A tyrosine on a strand near the start of the chain is the landmark of this site on a PTHB1 N-terminal domain-containing protein from Strongyloidea. The site also includes an aspartate on another strand and a largely hydrophobic loop.

The target sequence, which may be a single domain: MPEHAYNMCTVPSPTTLQILVQSVGCVLTLYQGDQCVFSRSPLPALHPGPLSYCYPSSSLVTSNGGRLHSVKFSLLAGLGNTGKRVTFDWTFHLGDTCIDMAMEDTPPIQPSIICLCRYTVYCLTTGGTVRWQIRLEQVGTALMVYNVGSEYINLQNIYK

The starting design, an 83-residue minibinder: DKSFPEKVYDLFAEFDEFVKDLTDSYNRTQKRLDDLESSGDGDPKLADFLRKLLKKMEGRYDREEIYLNYRFRKIVEDYERRQ

Predicted starting complex, target first:
């Protein structure tokens, strides 16, 4: 039975748009147009979670439990099937469940990883160090960055 | 160590808590958008941003519902395998 997609992100490519899809079963599938480039479970994830491609480091930033992991995208693409675990560039311990993630790269601001947790927002460098963090007064449910000439974080939580 | 009924109860309780939190967030954002648009001089970029945020929340609900069904199916399959 086919697994449903849970998350996706774009992967920069000089020729054709690539889309990385994470299934509910944590299978990562890279598409180029309608062609499957690979389909692998290279990460030790039990549950799907937010992920993003980090262009400056050519890495995938993933979430698993209370941690973020960065892994070079070429290692994911170059692996065979599920025989080996990948080596992470860095791990950051959130101490909280990652709800959502976005890359912020609007000039002149240096590229940053914005990670929404239930009670905290983290802003990390692409190397996994904290730029700043904010404690939330309301449980975080969705992340979207609103930029009006400067960096803003909008943590509005509303259900239809 | 958990029984089948306990696993199911815990799964749906987790989902119900998520729905409560998301509903509160959605209603606050919708109210902010309504207030902005009723003023007649609201920032159109902010209004557009709030509409996109509401759409993202709707998508979040849909994906979590799909994941709930997947997790429920796995609980059922595991129980049946052990019978």
């Amino acid at each position: 039975m086919p697994e449903h997609a849970y998350n996706m992100c774009t992967v920069p490519s000089p020729t054709t748009l690539q889309i990385l899809v994470q299934s509910v079963g944590c299978v990562l599938t890279l598409y180029q147009g309608d062609q499957c480039v690979f389909s692998r479970s290279p990460l030790p994830a039990l549950h799907p979670g937010p992920l993003s491609y980090c262009y400056p480091s050519s890495s995938l930033v993933t979430s698993n439990g209370g941690r973020l992991h960065s892994v070079k995208f070429s290692l994911l693409a170059g692996l065979g099937n599920t025989g080996k675990r990948v080596t992470f560039d860095w791990t950051f311990h959130l101490g909280d469940t990652c709800i959502d993630m976005a890359m912020e790269d609007t000039p002149p601001i240096q590229p940053s990883i914005i990670c929404l947790c239930r009670y905290t927002v983290y802003c990390l460098t692409t190397g996994g160090t904290v730029r700043w963090q904010i404690r939330l007064e309301q449980v975080g449910t969705a992340l979207m960055v609103y930029n009006v000439g400067s960096e803003y974080i909008n943590l509005q939580n509303i259900y239809k | 160590d958990k029984s089948f009924p306990e696993k199911v109860y815990d799964l749906f309780a987790e989902f119900d808590e998520f729905v409560k939190d998301l509903t509160d967030s959605y209603n606050r954002t919708q109210k902010r958008l309504d207030d902005l648009e009723s003023s007649g001089d609201g920032d159109p970029k902010l209004a557009d941003f709030l509409r996109k945020l509401l759409k993202k929340m709707e998508g979040r609900y849909d994906r979590e519902e799909i994941y709930l069904n997947y997790r429920f199916r796995k609980i059922v399959e595991d129980y049946e395998r052990r019978q």

The binder's second helix runs from the target's Met144–Tyr146 loop segment, past Asp100, to that tyrosine, Tyr6. Its first helix meets target residues Gln138, Val139 and Thr141. All structures and effects on binding are computed predictions, not measurements. Each variant is compared with the parent, the best design so far.

## Variant 1: Y70I

Binder Tyr70, on helix 2, rests against target Val24 and Gly25. Changing it to isoleucine loosens the predicted hold on the target. Ile70 keeps Val24 but trades Gly25 for target His4, which suggests that a branched side chain covers this loop less well than a flat ring.

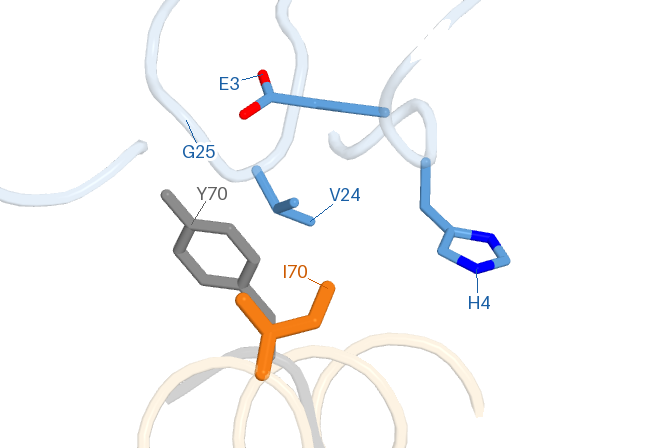
Y70I beside target Glu3, His4, Val24 and Gly25, with the old side chain gray, the new one orange and target residues blue. Dashes in these pictures mark polar contacts in a single prediction; the description keeps to bonds found in a majority of the models.

## Variant 2: R60K

Lysine replaces binder Arg60, which hydrogen-bonds from helix 2 to the backbone of target Thr141. The predicted affinity improves. Lys60 forms a salt bridge with target Asp100, bonds to the Ile99 backbone and lies against Ala142. The charge is unchanged, so the gain probably comes from placing it better, beside the aspartate. This variant becomes the parent.

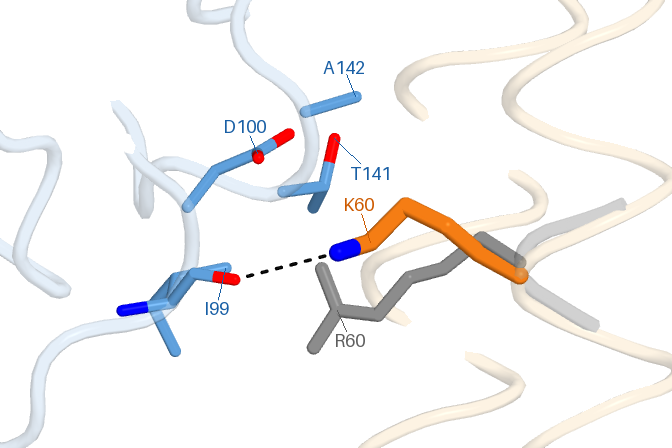
R60K with target Ile99, Asp100, Thr141 and Ala142.

## Variant 3: K56G

Binder Lys56 also pairs with target Asp100, while bonding to the Leu143 backbone and touching Met144. The glycine variant is predicted to bind far worse, and no reliable binding mode emerges. Glycine removes the side chain behind these contacts, and its flexibility may weaken helix 2 as well.

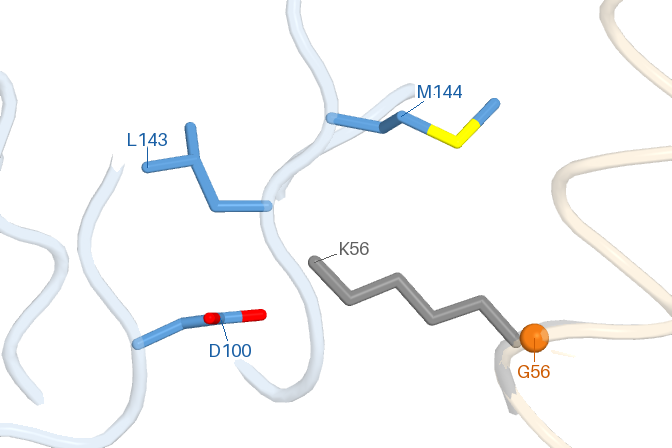
K56G laid onto the parent's pose, with target Asp100, Leu143 and Met144.

## Variant 4: L46M

Binder Leu46, early in helix 2, leans on target Tyr146 and hydrogen-bonds to it through its own backbone. With methionine here, the modelled hold is far looser and the binder's placement is uncertain. Leucine's compact, branched shape may seat this end of the helix in a way that flexible methionine cannot.

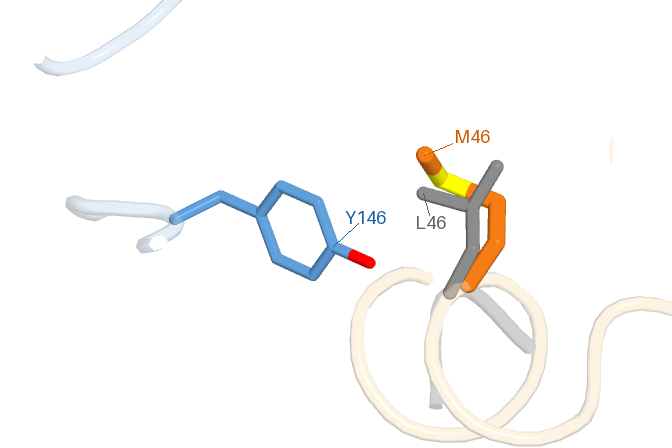
L46M superimposed on the parent's pose beside target Tyr146.

## Variant 5: Y70L

Leucine replaces binder Tyr70, which in this parent touches only target Val24. The computed affinity declines. Leu70 still touches Val24, so the contacts do not explain the loss, although the result echoes that of isoleucine and hints at a preference for the ring.

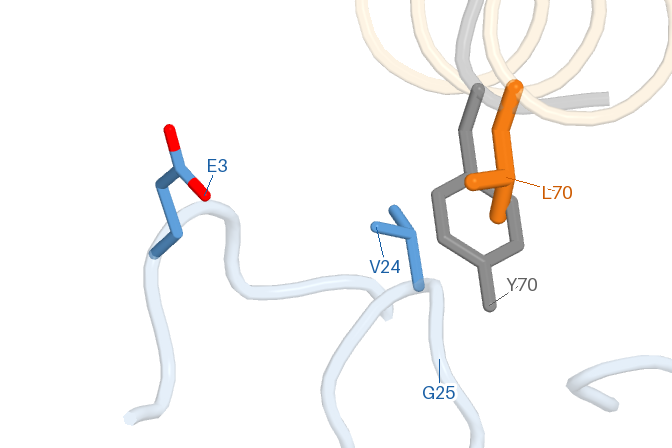
Y70L near target Glu3, Val24 and Gly25.

## Variant 6: E64A

Binder Glu64, on helix 2, lies against target Tyr6 and hydrogen-bonds to it. The alanine variant is expected to bind far worse, and it cannot be placed with confidence. A methyl group has neither the reach of glutamate nor its hydrogen-bond acceptors, so an anchor is probably lost.

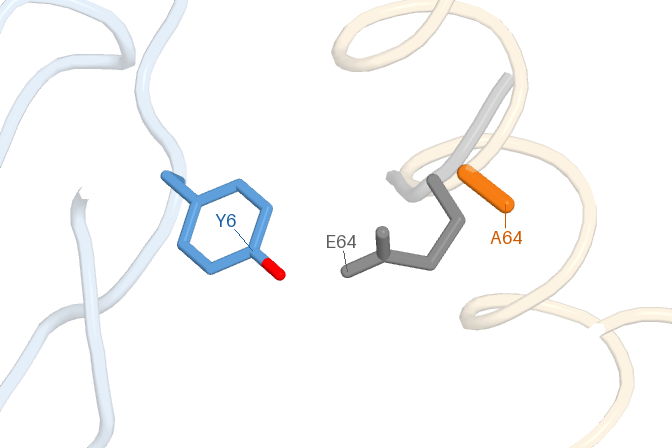
E64A overlaid on the parent's pose beside target Tyr6.

## Variant 7: K60R+N69Q

Binder Lys60, which engages target Ile99, Asp100 and Ala142, reverts to arginine. Farther along helix 2, Asn69, which has no lasting target contact, becomes glutamine. The predicted hold is looser. Arg60 returns to the target's Thr141 backbone, Gln69 finds no partner, and binder Leu46 loses its hydrogen bond to target Tyr146. Given variant 2, the missing Asp100 salt bridge is the likeliest cause.

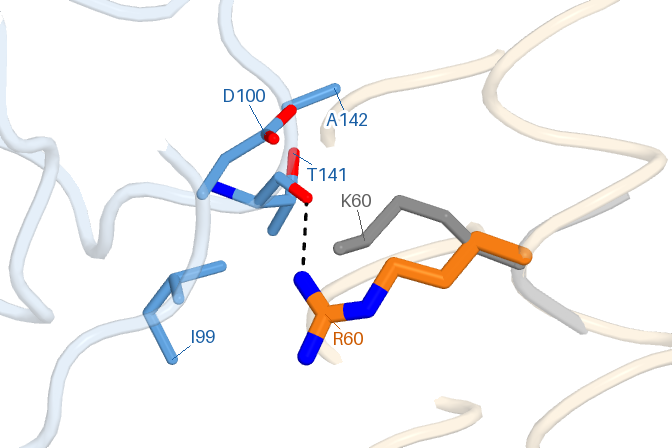
K60R with target Ile99, Asp100, Thr141 and Ala142.

## Variant 8: S25N

On helix 1, binder Ser25 sits against target Thr141 and hydrogen-bonds to it. For the asparagine variant, the modelled affinity falls sharply, leaving no dependable pose. Asparagine can also form hydrogen bonds, so the difficulty may be its extra bulk where the helix approaches the target loop.

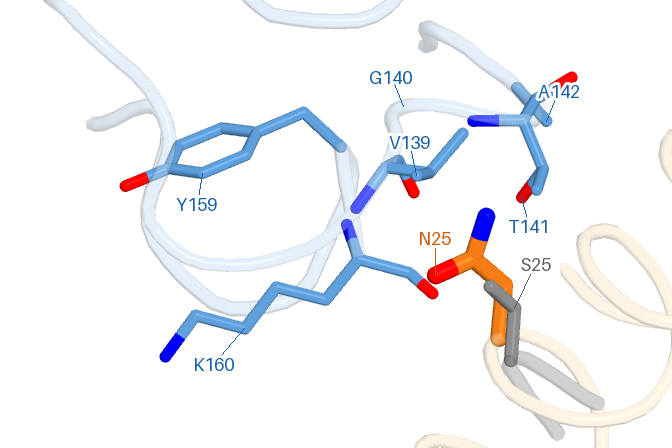
S25N on the parent's pose, with target Val139 to Ala142, Tyr159 and Lys160.

## Variant 9: R32D+Y67F

Binder Arg32, which grazes target Gln156 from helix 1, becomes aspartate. Binder Tyr67, which meets target Tyr6, Val24 and Pro48 from helix 2 and hydrogen-bonds to His47, becomes phenylalanine. This variant is predicted to bind far worse and yields no trustworthy complex. Either the charge reversal or the missing hydroxyl could contribute, and this pair cannot separate them.

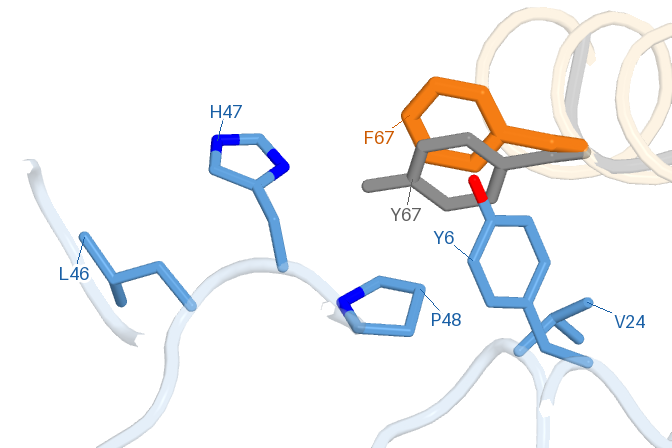
Y67F on the parent's pose, among target Tyr6, Val24, His47 and Pro48.

## Variant 10: L53R+E64R

Arginine replaces both binder Leu53, which contacts target Met144 and Ile158 from helix 2, and binder Glu64, the partner of target Tyr6. The computed hold is much looser, with no settled arrangement. One mutation puts a charge against hydrophobic side chains, and the other swaps a hydrogen-bond acceptor for a donor. Either might be enough.

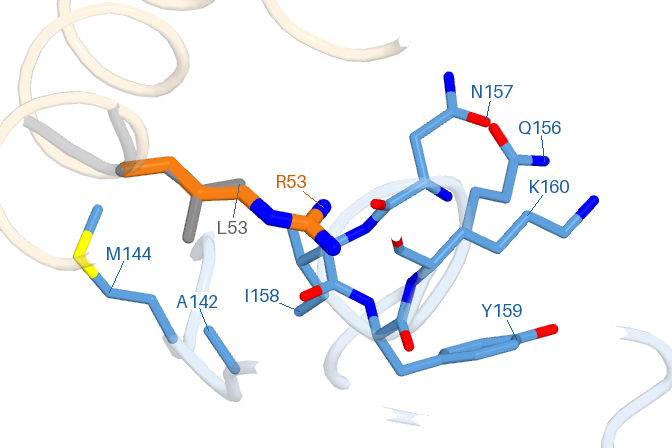
L53R laid onto the parent's pose, near target Ala142, Met144 and Gln156 to Lys160.

## Variant 11: R63F+Y67T

Binder Arg63 lies along target Tyr6, bonding to its backbone and to Asn7. It becomes phenylalanine, while threonine replaces binder Tyr67 amid target Tyr6, Val24, His47 and Pro48. The variant is expected to bind far worse, and its position is unresolved. Losing polar bonds and a large packing surface together plausibly undermines this end of helix 2, though each mutation's share is unknown.

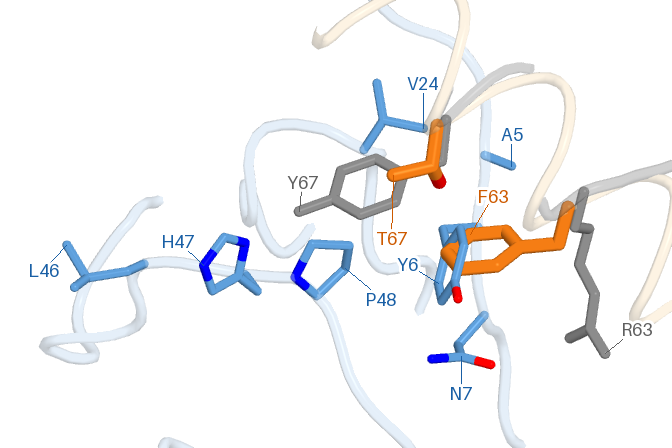
R63F+Y67T on the parent's pose, with target Tyr6, Asn7, Val24, His47 and Pro48.

## Variant 12: F49L+Y70M

Binder Phe49, which spans target Met144, Val145 and Tyr146 from helix 2, becomes leucine. Binder Tyr70, against target Val24, becomes methionine. The predicted affinity drops steeply, and the binder shifts. Met70 retains Val24, while Leu49 touches only target Tyr146 and Leu155. Binder Leu46 and Leu53 lose target Tyr146 and Met144, respectively. These losses cluster around position 49, suggesting that its ring organizes the patch, but replacing Tyr70 has also been costly on its own.

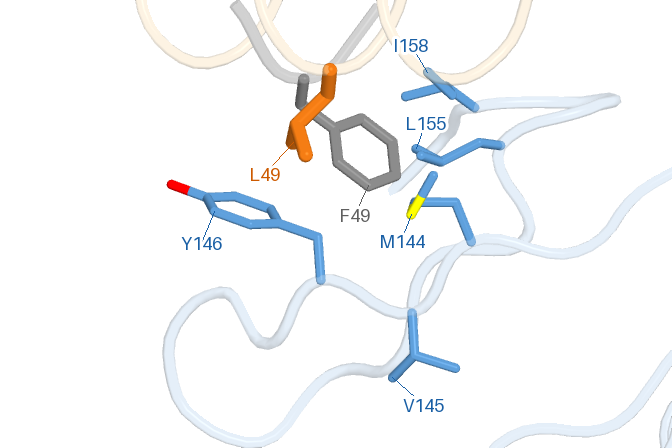
F49L with target Met144, Val145, Tyr146, Leu155 and Ile158.

## Variant 13: K45M+I66L

On helix 2, methionine replaces binder Lys45, which brushes target Tyr146, and leucine replaces binder Ile66, which rests on target His4. The modelled hold is far looser, and no convincing pose is found. Such modest contacts do not account for so large an effect, and neither mutation can be singled out.

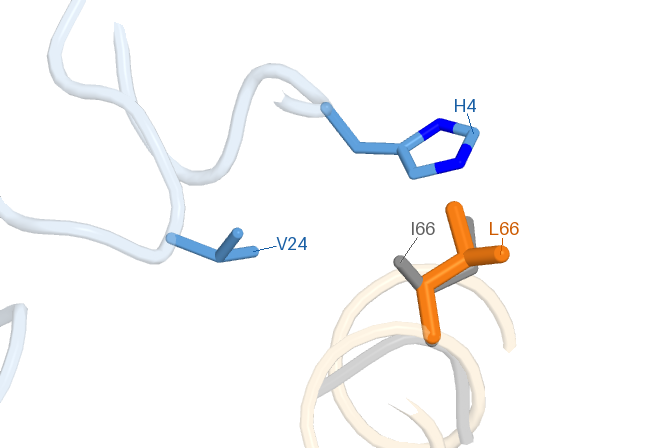
I66L overlaid on the parent's pose, beside target His4 and Val24.

## Variant 14: Y67W

Tryptophan replaces binder Tyr67, which touches target Tyr6, Val24 and Pro48 and bonds to His47. The computed affinity declines. Trp67 contacts all four residues but lacks the hydrogen bond, and binder Arg63 loses its bond to target Asn7. New contacts from binder Lys60 to target Thr141 and from binder Tyr70 to target Glu3 do not compensate. The larger ring may nudge its neighbors out of place.

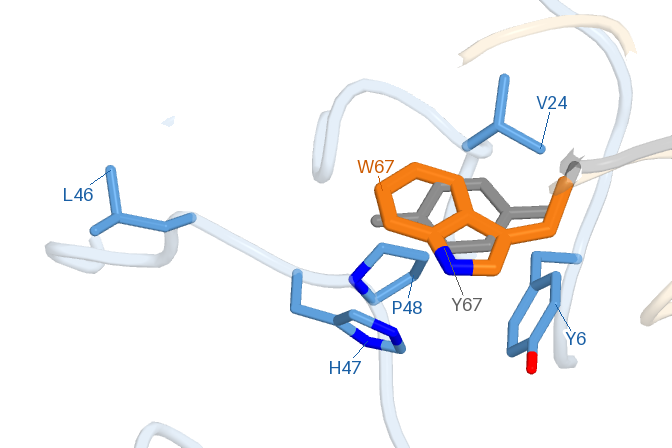
Y67W among target Tyr6, Val24, His47 and Pro48.

## Variant 15: R28N+R32K

On helix 1, binder Arg28, which lightly touches target Gln138 and Lys160, becomes asparagine. Binder Arg32, just within reach of target Gln156, becomes lysine. The variant is predicted to bind far worse. Neither new residue keeps a stable contact, and the binder moves, separating its Asp21 from target Val139 and its Leu46 from target Tyr146. One or both arginines may help orient the binder despite their faint contacts.

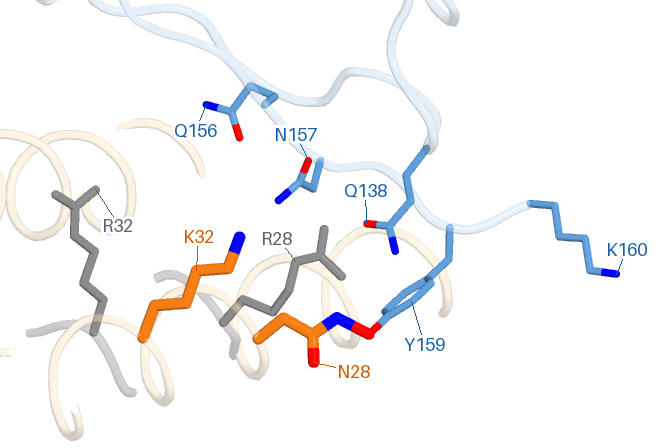
R28N+R32K near target Gln138, Gln156, Asn157, Tyr159 and Lys160.

## Variant 16: Y9S+L53F

Serine replaces binder Tyr9, a helix 1 residue without a persistent target contact. Phenylalanine replaces binder Leu53, which touches target Met144 and Ile158. The predicted hold is tighter. Ser9 stays out of the interface, while Phe53 reaches target Ala142, Leu143, Met144, Tyr159 and Lys160. Binder Phe49 and Leu50 gain target Tyr159, and binder Lys60 gains target Thr141, although binder Lys52 leaves Met144. The broad ring probably fills the space between two target loop segments, but it is not tested alone. Both mutations pass into the new parent.

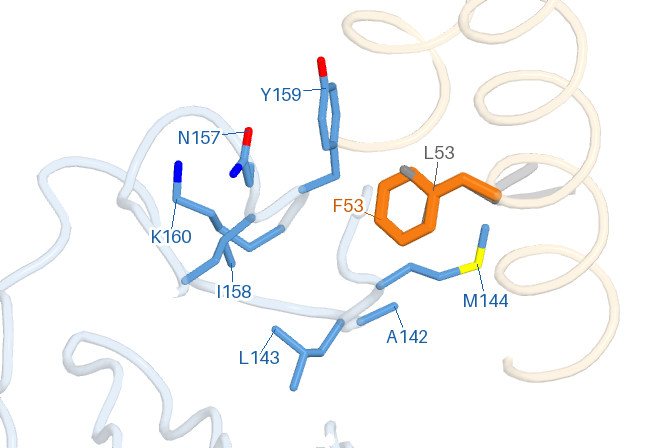
L53F with target Ala142 to Met144 and Asn157 to Lys160.

## Variant 17: Y67L

Leucine replaces binder Tyr67, still set against target Tyr6, Val24 and Pro48 and bonded to His47. The predicted affinity holds about steady. Leu67 keeps the three packing partners without the hydrogen bond. Binder Leu22 and Tyr70 pick up target Thr141 and Gly25, respectively, while binder Lys60 loses a bond to the Thr141 backbone. The His47 bond thus appears dispensable in this parent, which casts some suspicion on R32D in variant 9. Y67L is not carried forward.

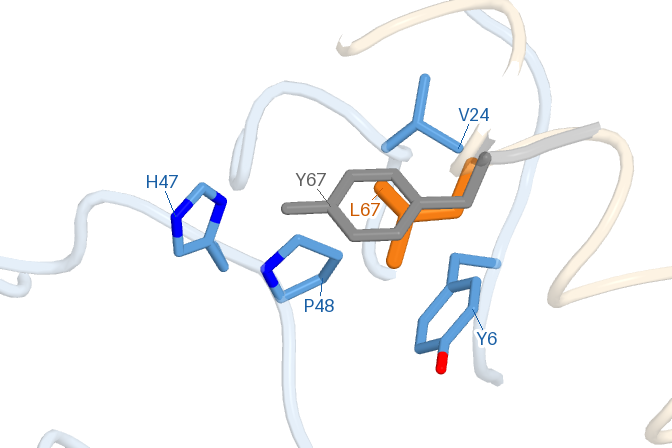
Y67L among target Tyr6, Val24, His47 and Pro48.

## The final design and its interface

The best design carries Y9S+L53F+R60K and is predicted to bind far better than the starting design, with a confidently modelled interface.

Its sequence: DKSFPEKVSDLFAEFDEFVKDLTDSYNRTQKRLDDLESSGDGDPKLADFLRKFLKKMEGKYDREEIYLNYRFRKIVEDYERRQ

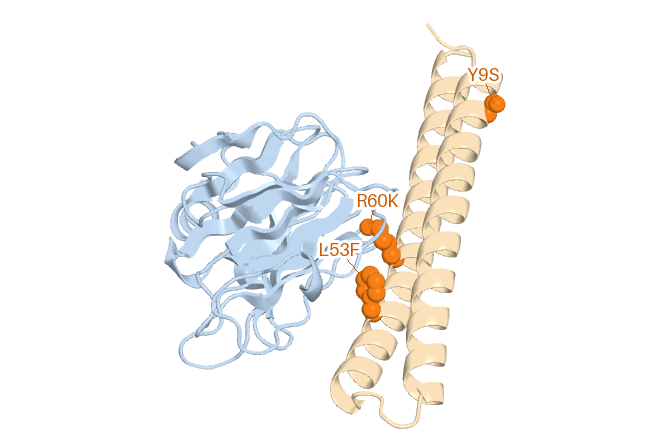
The final complex, with the target pale blue, the binder pale orange and the side chains of Y9S+L53F+R60K as orange spheres.

The predictions favor a binder whose second helix matches three kinds of surface. Against target Met144, Tyr146 and Tyr159, they favor hydrophobic side chains of particular shapes: leucine at binder position 46 and phenylalanine at 49 and 53. Around target Asp100, they favor lysines at 56 and 60, each combining a salt bridge with hydrogen bonding to the target backbone. Near target Tyr6 and Val24, they favor glutamate at 64, tyrosine at 70, tyrosine or leucine at 67, and probably arginine at 63. On helix 1, the preference is for a small, polar serine at 25, and the arginines at 28 and 32 are safest retained.

The binder substitutions to avoid, by the same predictions, are glycine at 56, alanine at 64, arginine at 60, methionine at 46, asparagine at 25, tryptophan at 67 and aliphatic residues at 70. A charge at 53 and a smaller side chain at 49 also look unfavorable, though that evidence comes only from paired mutations.